Mutating a nanobody against Bombilactobacillus CutC

The target was the PF03932 family protein CutC from Bombilactobacillus: MIKEVCVGDYRAALRALKHGANRLELNADLAQGGITPSIGVIQQTTQLAHQYNVPVIVMVRPRGGNFIYSNDEIEIMRLDAQKIAQVGADGIAIGILTSHRQIQTEQLLYVIKDLNIELVFHMAFDEISNQKLALQWLIEHNFQRILTHGGPLEQPLNIKHLQELIEQANNQIQILPGGGVTKKNVADIIRVLDVNQAHGTKIV

The starting nanobody, numbered sequentially along its chain, was: DVQLQESGGGLVQAGGSLRLSCAASGSVLSFLSMGWWRQAPGKEREFVARILNGSKTTLADSVKGRFTISIDSAENTLALQMNRLKPEDTAVYYCFAFLDRIYWGQGTQVTVSS

Here is the predicted structure of the unmutated complex.
């Protein structure tokens, strides 16, 4: 079982590693839903996690709020992603949407162009109106995982919808359940969904 | 049970070249990524190069244009070709592989004399 811990700084990463995290999603400012951390945090946390044989996925998100970005914000995301890869982080989490709740494919491809690192589409996926089309697009563009709650965060994990996504994925992309996954419920979620990984702030 | 073994380290004069190899106990193509980190005396371990899905490469800025990372399918090894070596490239070079977690080799010493 891969337990991915969502962490907001170096101290939280160290705590997660000591408590048996199998992968880190590294953010700054979890109060804003997670944004891109400083390059110093990224570099030092990656070096630390690697001592535990743990990979680090870094958030690429220039601000809180929606996932509809200006050209300047897209350029910030591109520059940040390049530096993340260059310091040896293992992957990125990213999500870019149109005002019509679809993947902004042109902007997303621009940010990840020649970025040879593991790609995760984060929980912006839950805002997408045509998730079946988006899932297929992410498969075709070599994303490794989709982080999803299966529905609104205010409700429990939408097991039925997650099962539908897993079936459609057909092992071509990983569906990573997140939001409300804790140490107490992770075993049941893994069993019910027949997956081997989950994501949470309190999963360890 | 993944095991990684580095080879090809040694002593070389500045401006020279070395080729490091890393053998894996399974297929080198079975990993999501493989690569190299290095640790100079008194310094923290630093990223050198990564190859993703056996073909897509990333190099640290400090080695761009001088180092090349590749998979040798016939030998089932990861390689690091190091050209125009500088004294500051002196370090222990560690092979890594990433699949479900990070796997490390034992390291091979590279020493670049002036």
């Amino acid at each position: 079982m891969i337990k991915e811990v969502c962490v907001g700084d170096y101290r939280a990463a160290l705590r997660a590693l000591k408590h048996g995290a199998n992968r880190l999603e590294l953010n700054a400012d979890l109060a804003q839903g997670g944004i891109t951390p400083s390059i110093g945090v990224i570099q030092q946390t990656t070096q630390l996690a690697h001592q535990y044989n743990v990979p680090v996925i870094v958030m690429v998100r220039p601000r809180g709020g929606n996932f509809i970005y200006s050209n300047d914000e897209i350029e910030i995301m591109r520059l940040d992603a390049q530096k993340i890869a260059q310091v040896g982080a293992d992957g990125i989490a990213i999500g870019i949407l149109t005002s019509h709740r679809q993947i902004q494919t042109e902007q997303l491809l621009y940010v990840i162009k020649d970025l040879n690192i593991e790609l995760v589409f984060h929980m912006a996926f839950d805002e997408i109106s045509n998730q079946k089309l988006a899932l297929q697009w992410l498969i075709e563009h070599n994303f490794q995982r989709i982080l999803t709650h299966g529905g609104p965060l205010e409700q429990p994990l939408n097991i039925k919808h997650l099962q539908e996504l897993i079936e459609q994925a057909n092992n071509q992309i990983q569906i990573l359940p997140g939001g409300g996954v804790t140490k107490k419920n992770v075993a049941d979620i893994i069993r019910v969904l027949d997956v081997n990984q989950a994501h949470g702030t309190k999963i360890v | 049970d993944v095991q990684l073994q580095e080879s090809g380290g040694g002593l070389v004069q500045a401006g020279g070249s070395l080729r490091l190899s890393c053998a894996a106990s399974g297929s080198v193509l079975s990993f999501l990524s493989m690569g190299w980190w290095r640790q100079a005396p008194g310094k923290e371990r630093e990223f050198v190069a990564r190859i993703l899905n056996g073909s897509k490469t990333t190099l640290a800025d400090s080695v761009k244009g001088r180092f090349t990372i590749s998979i040798d399918s016939a030998e089932n090894t990861l390689a690091l070709q190091m050209n125009r070596l500088k004294p500051e490239d002196t370090a222990v070079y560690y092979c890594f592989a990433f699949l479900d977690r990070i796997y490390w080799g034992q390291g091979t010493q590279v020493t670049v004399s002036s």

All structures and binding effects described here came from computation rather than experiment.

1. The first design combined R101->Y and I102->R in CDR3, and it greatly underperformed the starting nanobody in silico. Binder I102 had rested against target N53 and P55 and shared a main-chain hydrogen bond with N53, whereas binder R101 only grazed those residues. The mutant could not be placed reliably on the target. Losing the isoleucine was the likelier cause, although the mutations were not separated. The starting sequence remained the baseline.

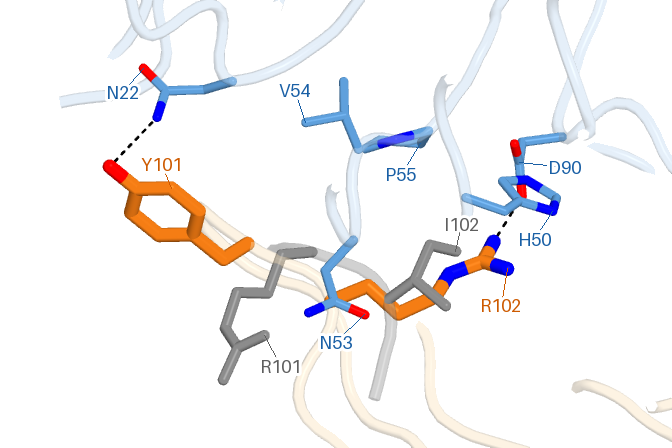
I102->R and R101->Y near target H50, N53 and P55, with old side chains in gray, new ones in orange and target residues in blue. Each close-up shows one of several predicted models, with close polar atoms joined by dashes; some don't hold up in repeat predictions, and the text doesn't count them.

2. With L32->K in CDR1, computed binding went up. The leucine had lain against target E118 and Q144, a polar setting for a hydrocarbon side chain. Lysine formed a salt bridge with E118, which apparently outweighed the like charge of nearby target R145. A salt bridge also appeared between binder framework residue D61 and target K83. This design became the baseline.

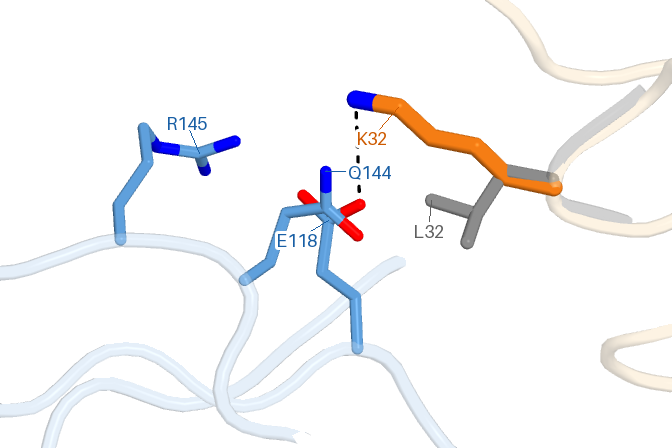
L32->K beside target E118, Q144 and R145.

3. The CDR2 mutation T58->V left computed binding about level. Threonine had touched target A85 and hydrogen-bonded to the backbone of target N116; valine, similar in size but lacking the hydroxyl, simply leaned on both. Binder R50 traded a bond to the backbone of target A85 for one to G88 and gained a salt bridge with target D90, while binder D61 lost its bridge. These changes may have cancelled out, and the mutation was not kept.

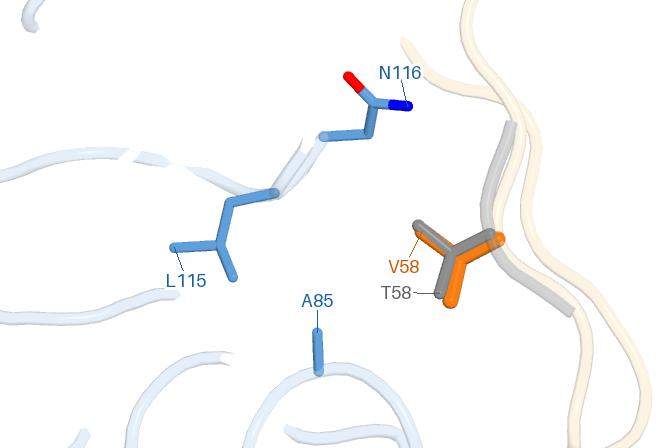
T58->V with target A85, L115 and N116.

4. L52->N, also in CDR2, was predicted to stabilize the complex. Leucine had contacted target N116 and I117, while the smaller, polar asparagine touched only N116. Binder T57 and T58 lost their hydrogen bonds to that residue's backbone. Binder R50 gave up its bond to target A85, but gained a salt bridge with target D90 and a main-chain bond to N116. The benefit may therefore have come from the way the whole loop settled. The mutation was carried forward.

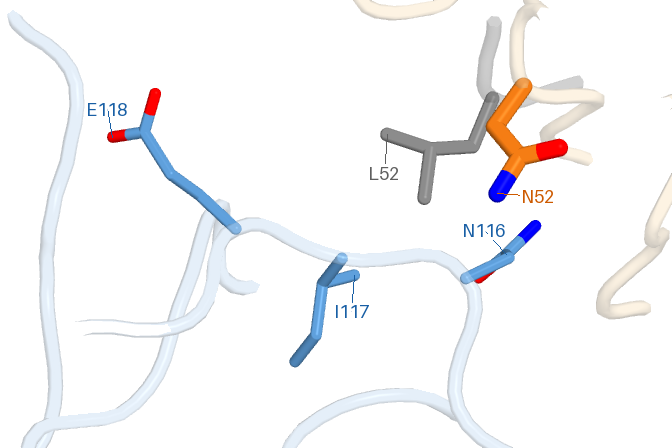
L52->N next to target N116, I117 and E118.

5. A design carrying I102->V in CDR3 underperformed the baseline in silico and was set aside. Valine preserved the main-chain bond to target N53 and the contacts with N53 and P55, and also touched target H50, so local contacts did not explain the decline. Farther away, binder R50 gained a hydrogen bond to target N116 but lost its salt bridge with D90, a possible contributor.

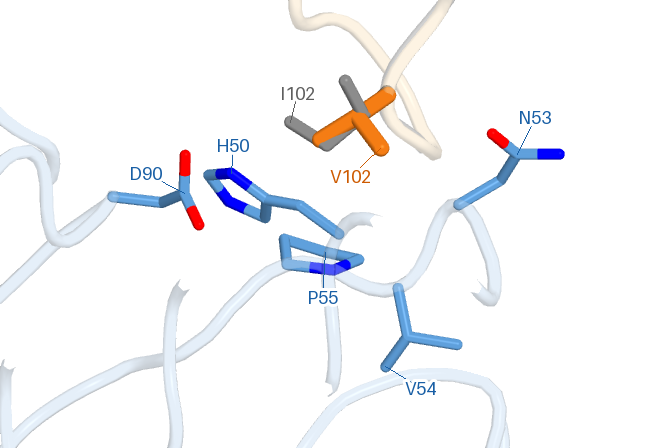
I102->V among target H50, N53, V54 and P55.

6. K32->I in CDR1 and R50->P in CDR2 were together predicted to destabilize the complex severely. No dependable binding mode emerged, and the baseline stood. Binder K32 had paired with target E118, while binder R50 had paired with target D90 and hydrogen-bonded to A89 and N116. Neither replacement could supply a positive charge, and proline may also have distorted the backbone. Either mutation could have been responsible.

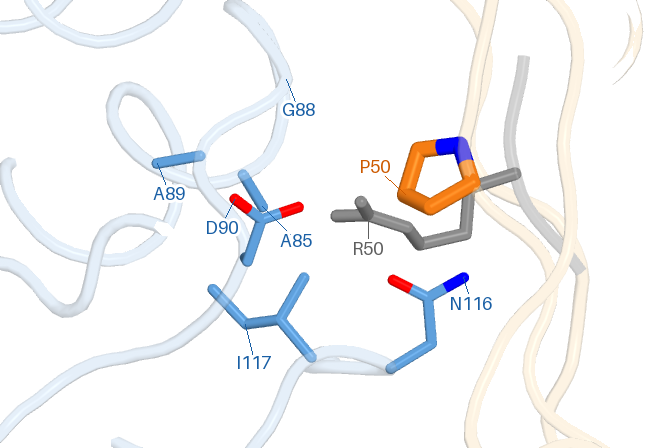
R50->P laid onto the earlier design's pose, with target A89, D90, N116 and I117.

7. When R50->Y and L59->F were made in CDR2, computed binding fell steeply. Binder L59 had only brushed target Q86, whereas binder R50 had engaged both the carboxylate of target D90 and the backbone of A89. Tyrosine lacks arginine's charge and its several hydrogen-bond donors, making it the more plausible cause. However, the model gave no trustworthy arrangement to inspect, and the phenylalanine may have contributed. Both mutations were dropped.

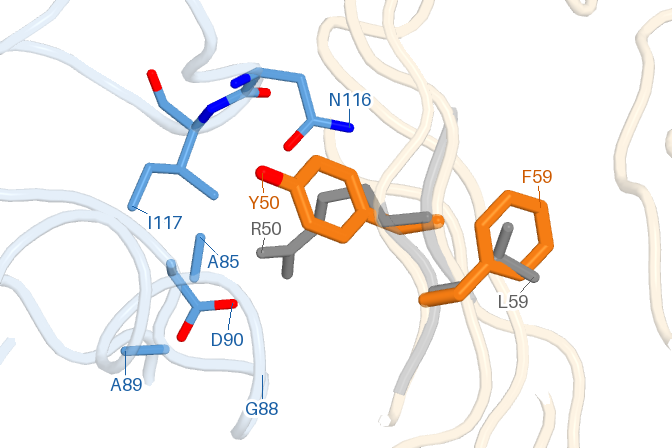
R50->Y and L59->F superimposed on the earlier design's pose, near target A85, A89, D90 and N116.

8. The design with N52->S and T58->V in CDR2 outperformed the baseline in silico and replaced it. Asparagine had merely touched target N116, but serine hydrogen-bonded to its backbone, and binder T57 regained a main-chain bond to the same residue. Position 58 exchanged a hydrogen bond to target N116 and contact with Q86 for packing against N116, while staying on target A85. Binder R50 let go of N116. Valine alone had made little difference in design 3, which pointed toward serine or the combination, although the background had since changed.

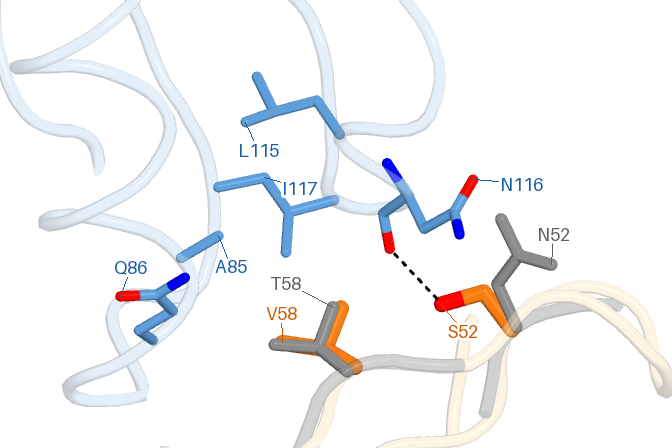
N52->S and T58->V alongside target A85, Q86, N116 and I117.

9. Pairing K32->M in CDR1 with V58->H in CDR2 was predicted to be very harmful, so the baseline was retained. Methionine could not reproduce the lysine's salt bridge with target E118, and histidine may have been too bulky where valine had fitted against target A85 and N116. With no credible complex modelled, the two explanations could not be distinguished.

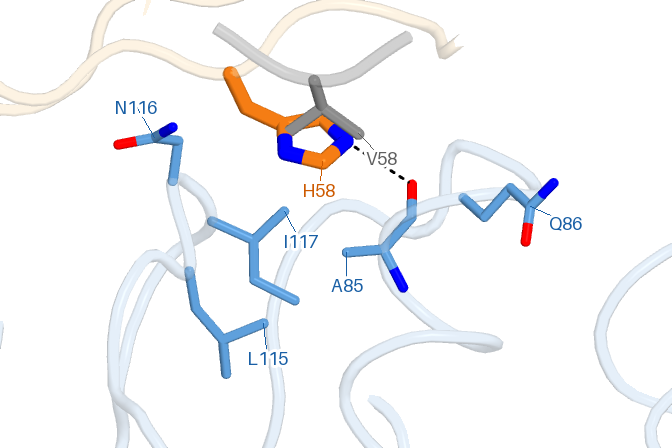
V58->H near target A85, Q86 and N116.

10. T57->Y in CDR2 and F98->S in CDR3 were jointly predicted to be harmless, but offered no clear gain and were not adopted. Tyrosine kept the bond to target N116, as suited an interaction made through the binder's main chain. Serine lost the phenylalanine's packing against target P55, D90 and E118, and binder S52 lost its hydrogen bond. New contacts from binder I102 to target H50 and from binder W104 to target N53 may have compensated.

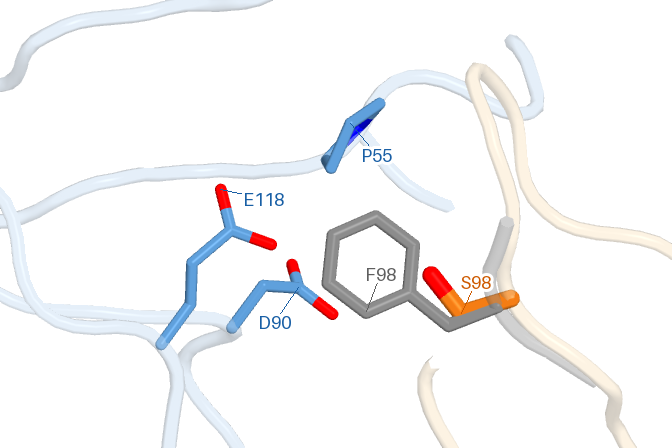
F98->S with target P55, D90 and E118.

11. After S52->H and V58->R in CDR2, computed binding went down sharply, and neither was kept. Serine had bonded to the backbone of target N116, with valine lying against target A85 and N116. The mutant had no convincing placement, perhaps because the larger side chains prevented CDR2 from approaching this surface so closely.

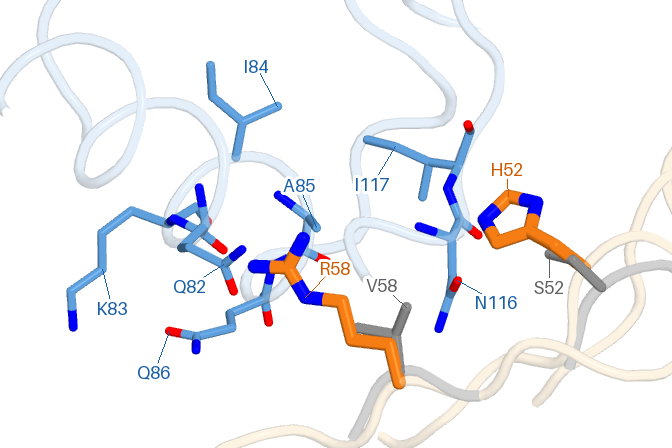
S52->H and V58->R overlaid on the earlier design's pose, with target K83, A85, Q86 and N116.

12. The CDR2 mutation K56->V was predicted to destabilize the complex greatly, leaving the baseline in place. Lysine had lain along target N116 without forming a salt bridge, and this modest contact did not readily explain why the mutant lacked a well-defined binding mode. Valine's short reach, missing charge or branching next to the backbone could each have mattered.

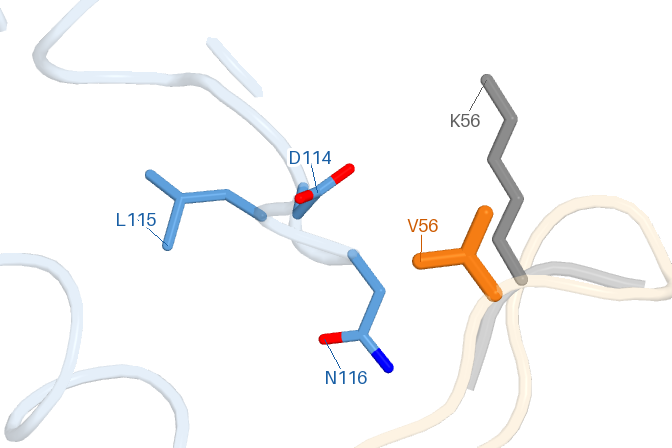
K56->V beside target D114, L115 and N116.

13. A design combining R50->Y in CDR2 with F98->N in CDR3 underperformed by a wide margin in silico and was discarded. Its position on the target was uncertain. Arginine had bonded to the backbone of target G88 and A89 and paired with D90, while phenylalanine had covered target P55, D90 and E118. Since design 10 had tolerated losing that ring, and every design lacking binder R50 had fared very poorly, the arginine was probably the greater loss.

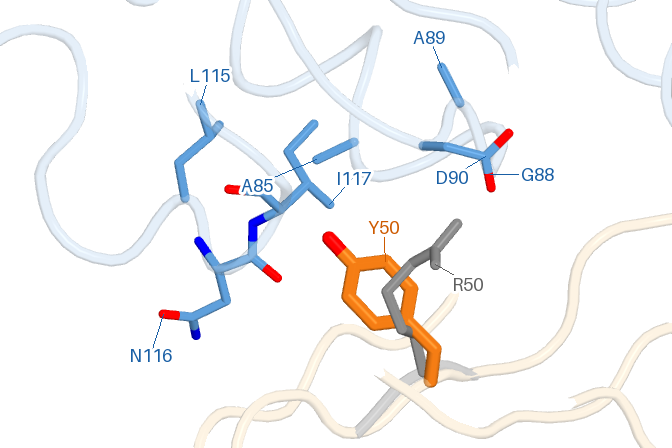
R50->Y placed on the earlier design's pose, near target G88, A89 and D90.

14. With K56->L in CDR2, computed binding went down, though less than with valine, and lysine was retained. Leucine still lay against target N116, so that contact alone was evidently not enough. The two substitutions together suggested that a longer side chain helped preserve the fit, and that lysine's charge or flexibility added something further.

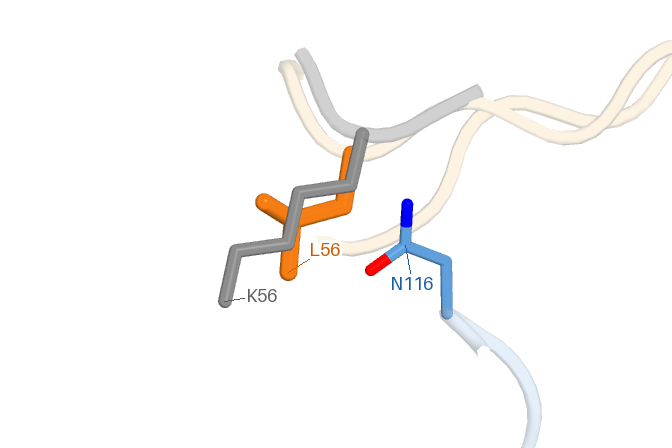
K56->L next to target N116.

15. D100->N in CDR3 was predicted to be harmful and was not carried forward. Aspartate had made only glancing contact with target N22 and P55, whereas asparagine rested against target I2. The mutation removed a negative charge with little change in shape, but the contacts did not reveal why this was unfavorable.

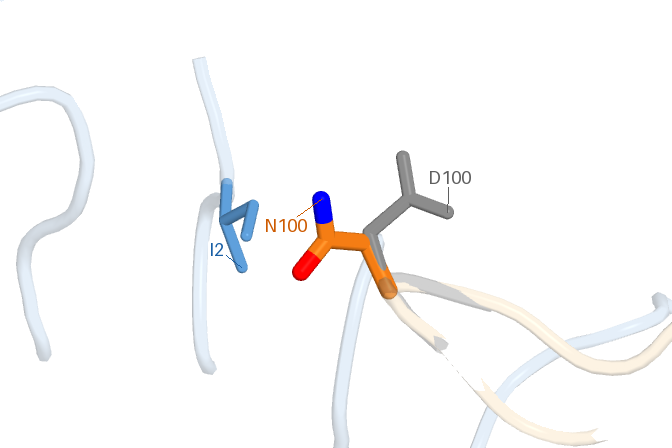
D100->N with target I2.

The best design overall was design 8, which differed from the start by L32->K, L52->S and T58->V. It far outperformed the starting nanobody in silico, and its interface was predicted with confidence.

Its sequence was: DVQLQESGGGLVQAGGSLRLSCAASGSVLSFKSMGWWRQAPGKEREFVARISNGSKTVLADSVKGRFTISIDSAENTLALQMNRLKPEDTAVYYCFAFLDRIYWGQGTQVTVSS

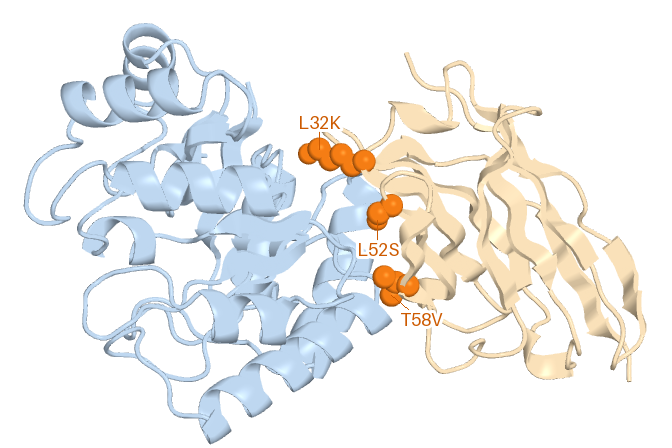
The whole final complex, with the target in pale blue, the binder in pale orange and side chains that differ from the start as orange spheres.

The predictions favored a binder that met the target's acidic residues with positive charges: lysine at 32 for target E118, and arginine at 50 for target D90 and the adjoining backbone. Around target N116 they favored a small hydrogen-bonding residue at binder position 52, lysine at 56, a main-chain bond from 57, and a compact valine or threonine at 58. In CDR3, isoleucine at 102 suited target N53 and P55 better than valine, and aspartate was preferred to asparagine at 100. Binder F98 appeared replaceable, at least by serine alongside T57->Y.

The binder's framework completed the modelled interface, although it was never mutated. Its aromatic W37, F47 and W104 covered the target around H50 and G88, its E44 and R45 hydrogen-bonded to target Q44 and Q47, and its D61 paired with target K83. The predictions argued against aliphatic replacements at binder position 56 and, on the less direct evidence of paired mutations, against removing the charges at 32 and 50 or placing bulky side chains at 52 and 58.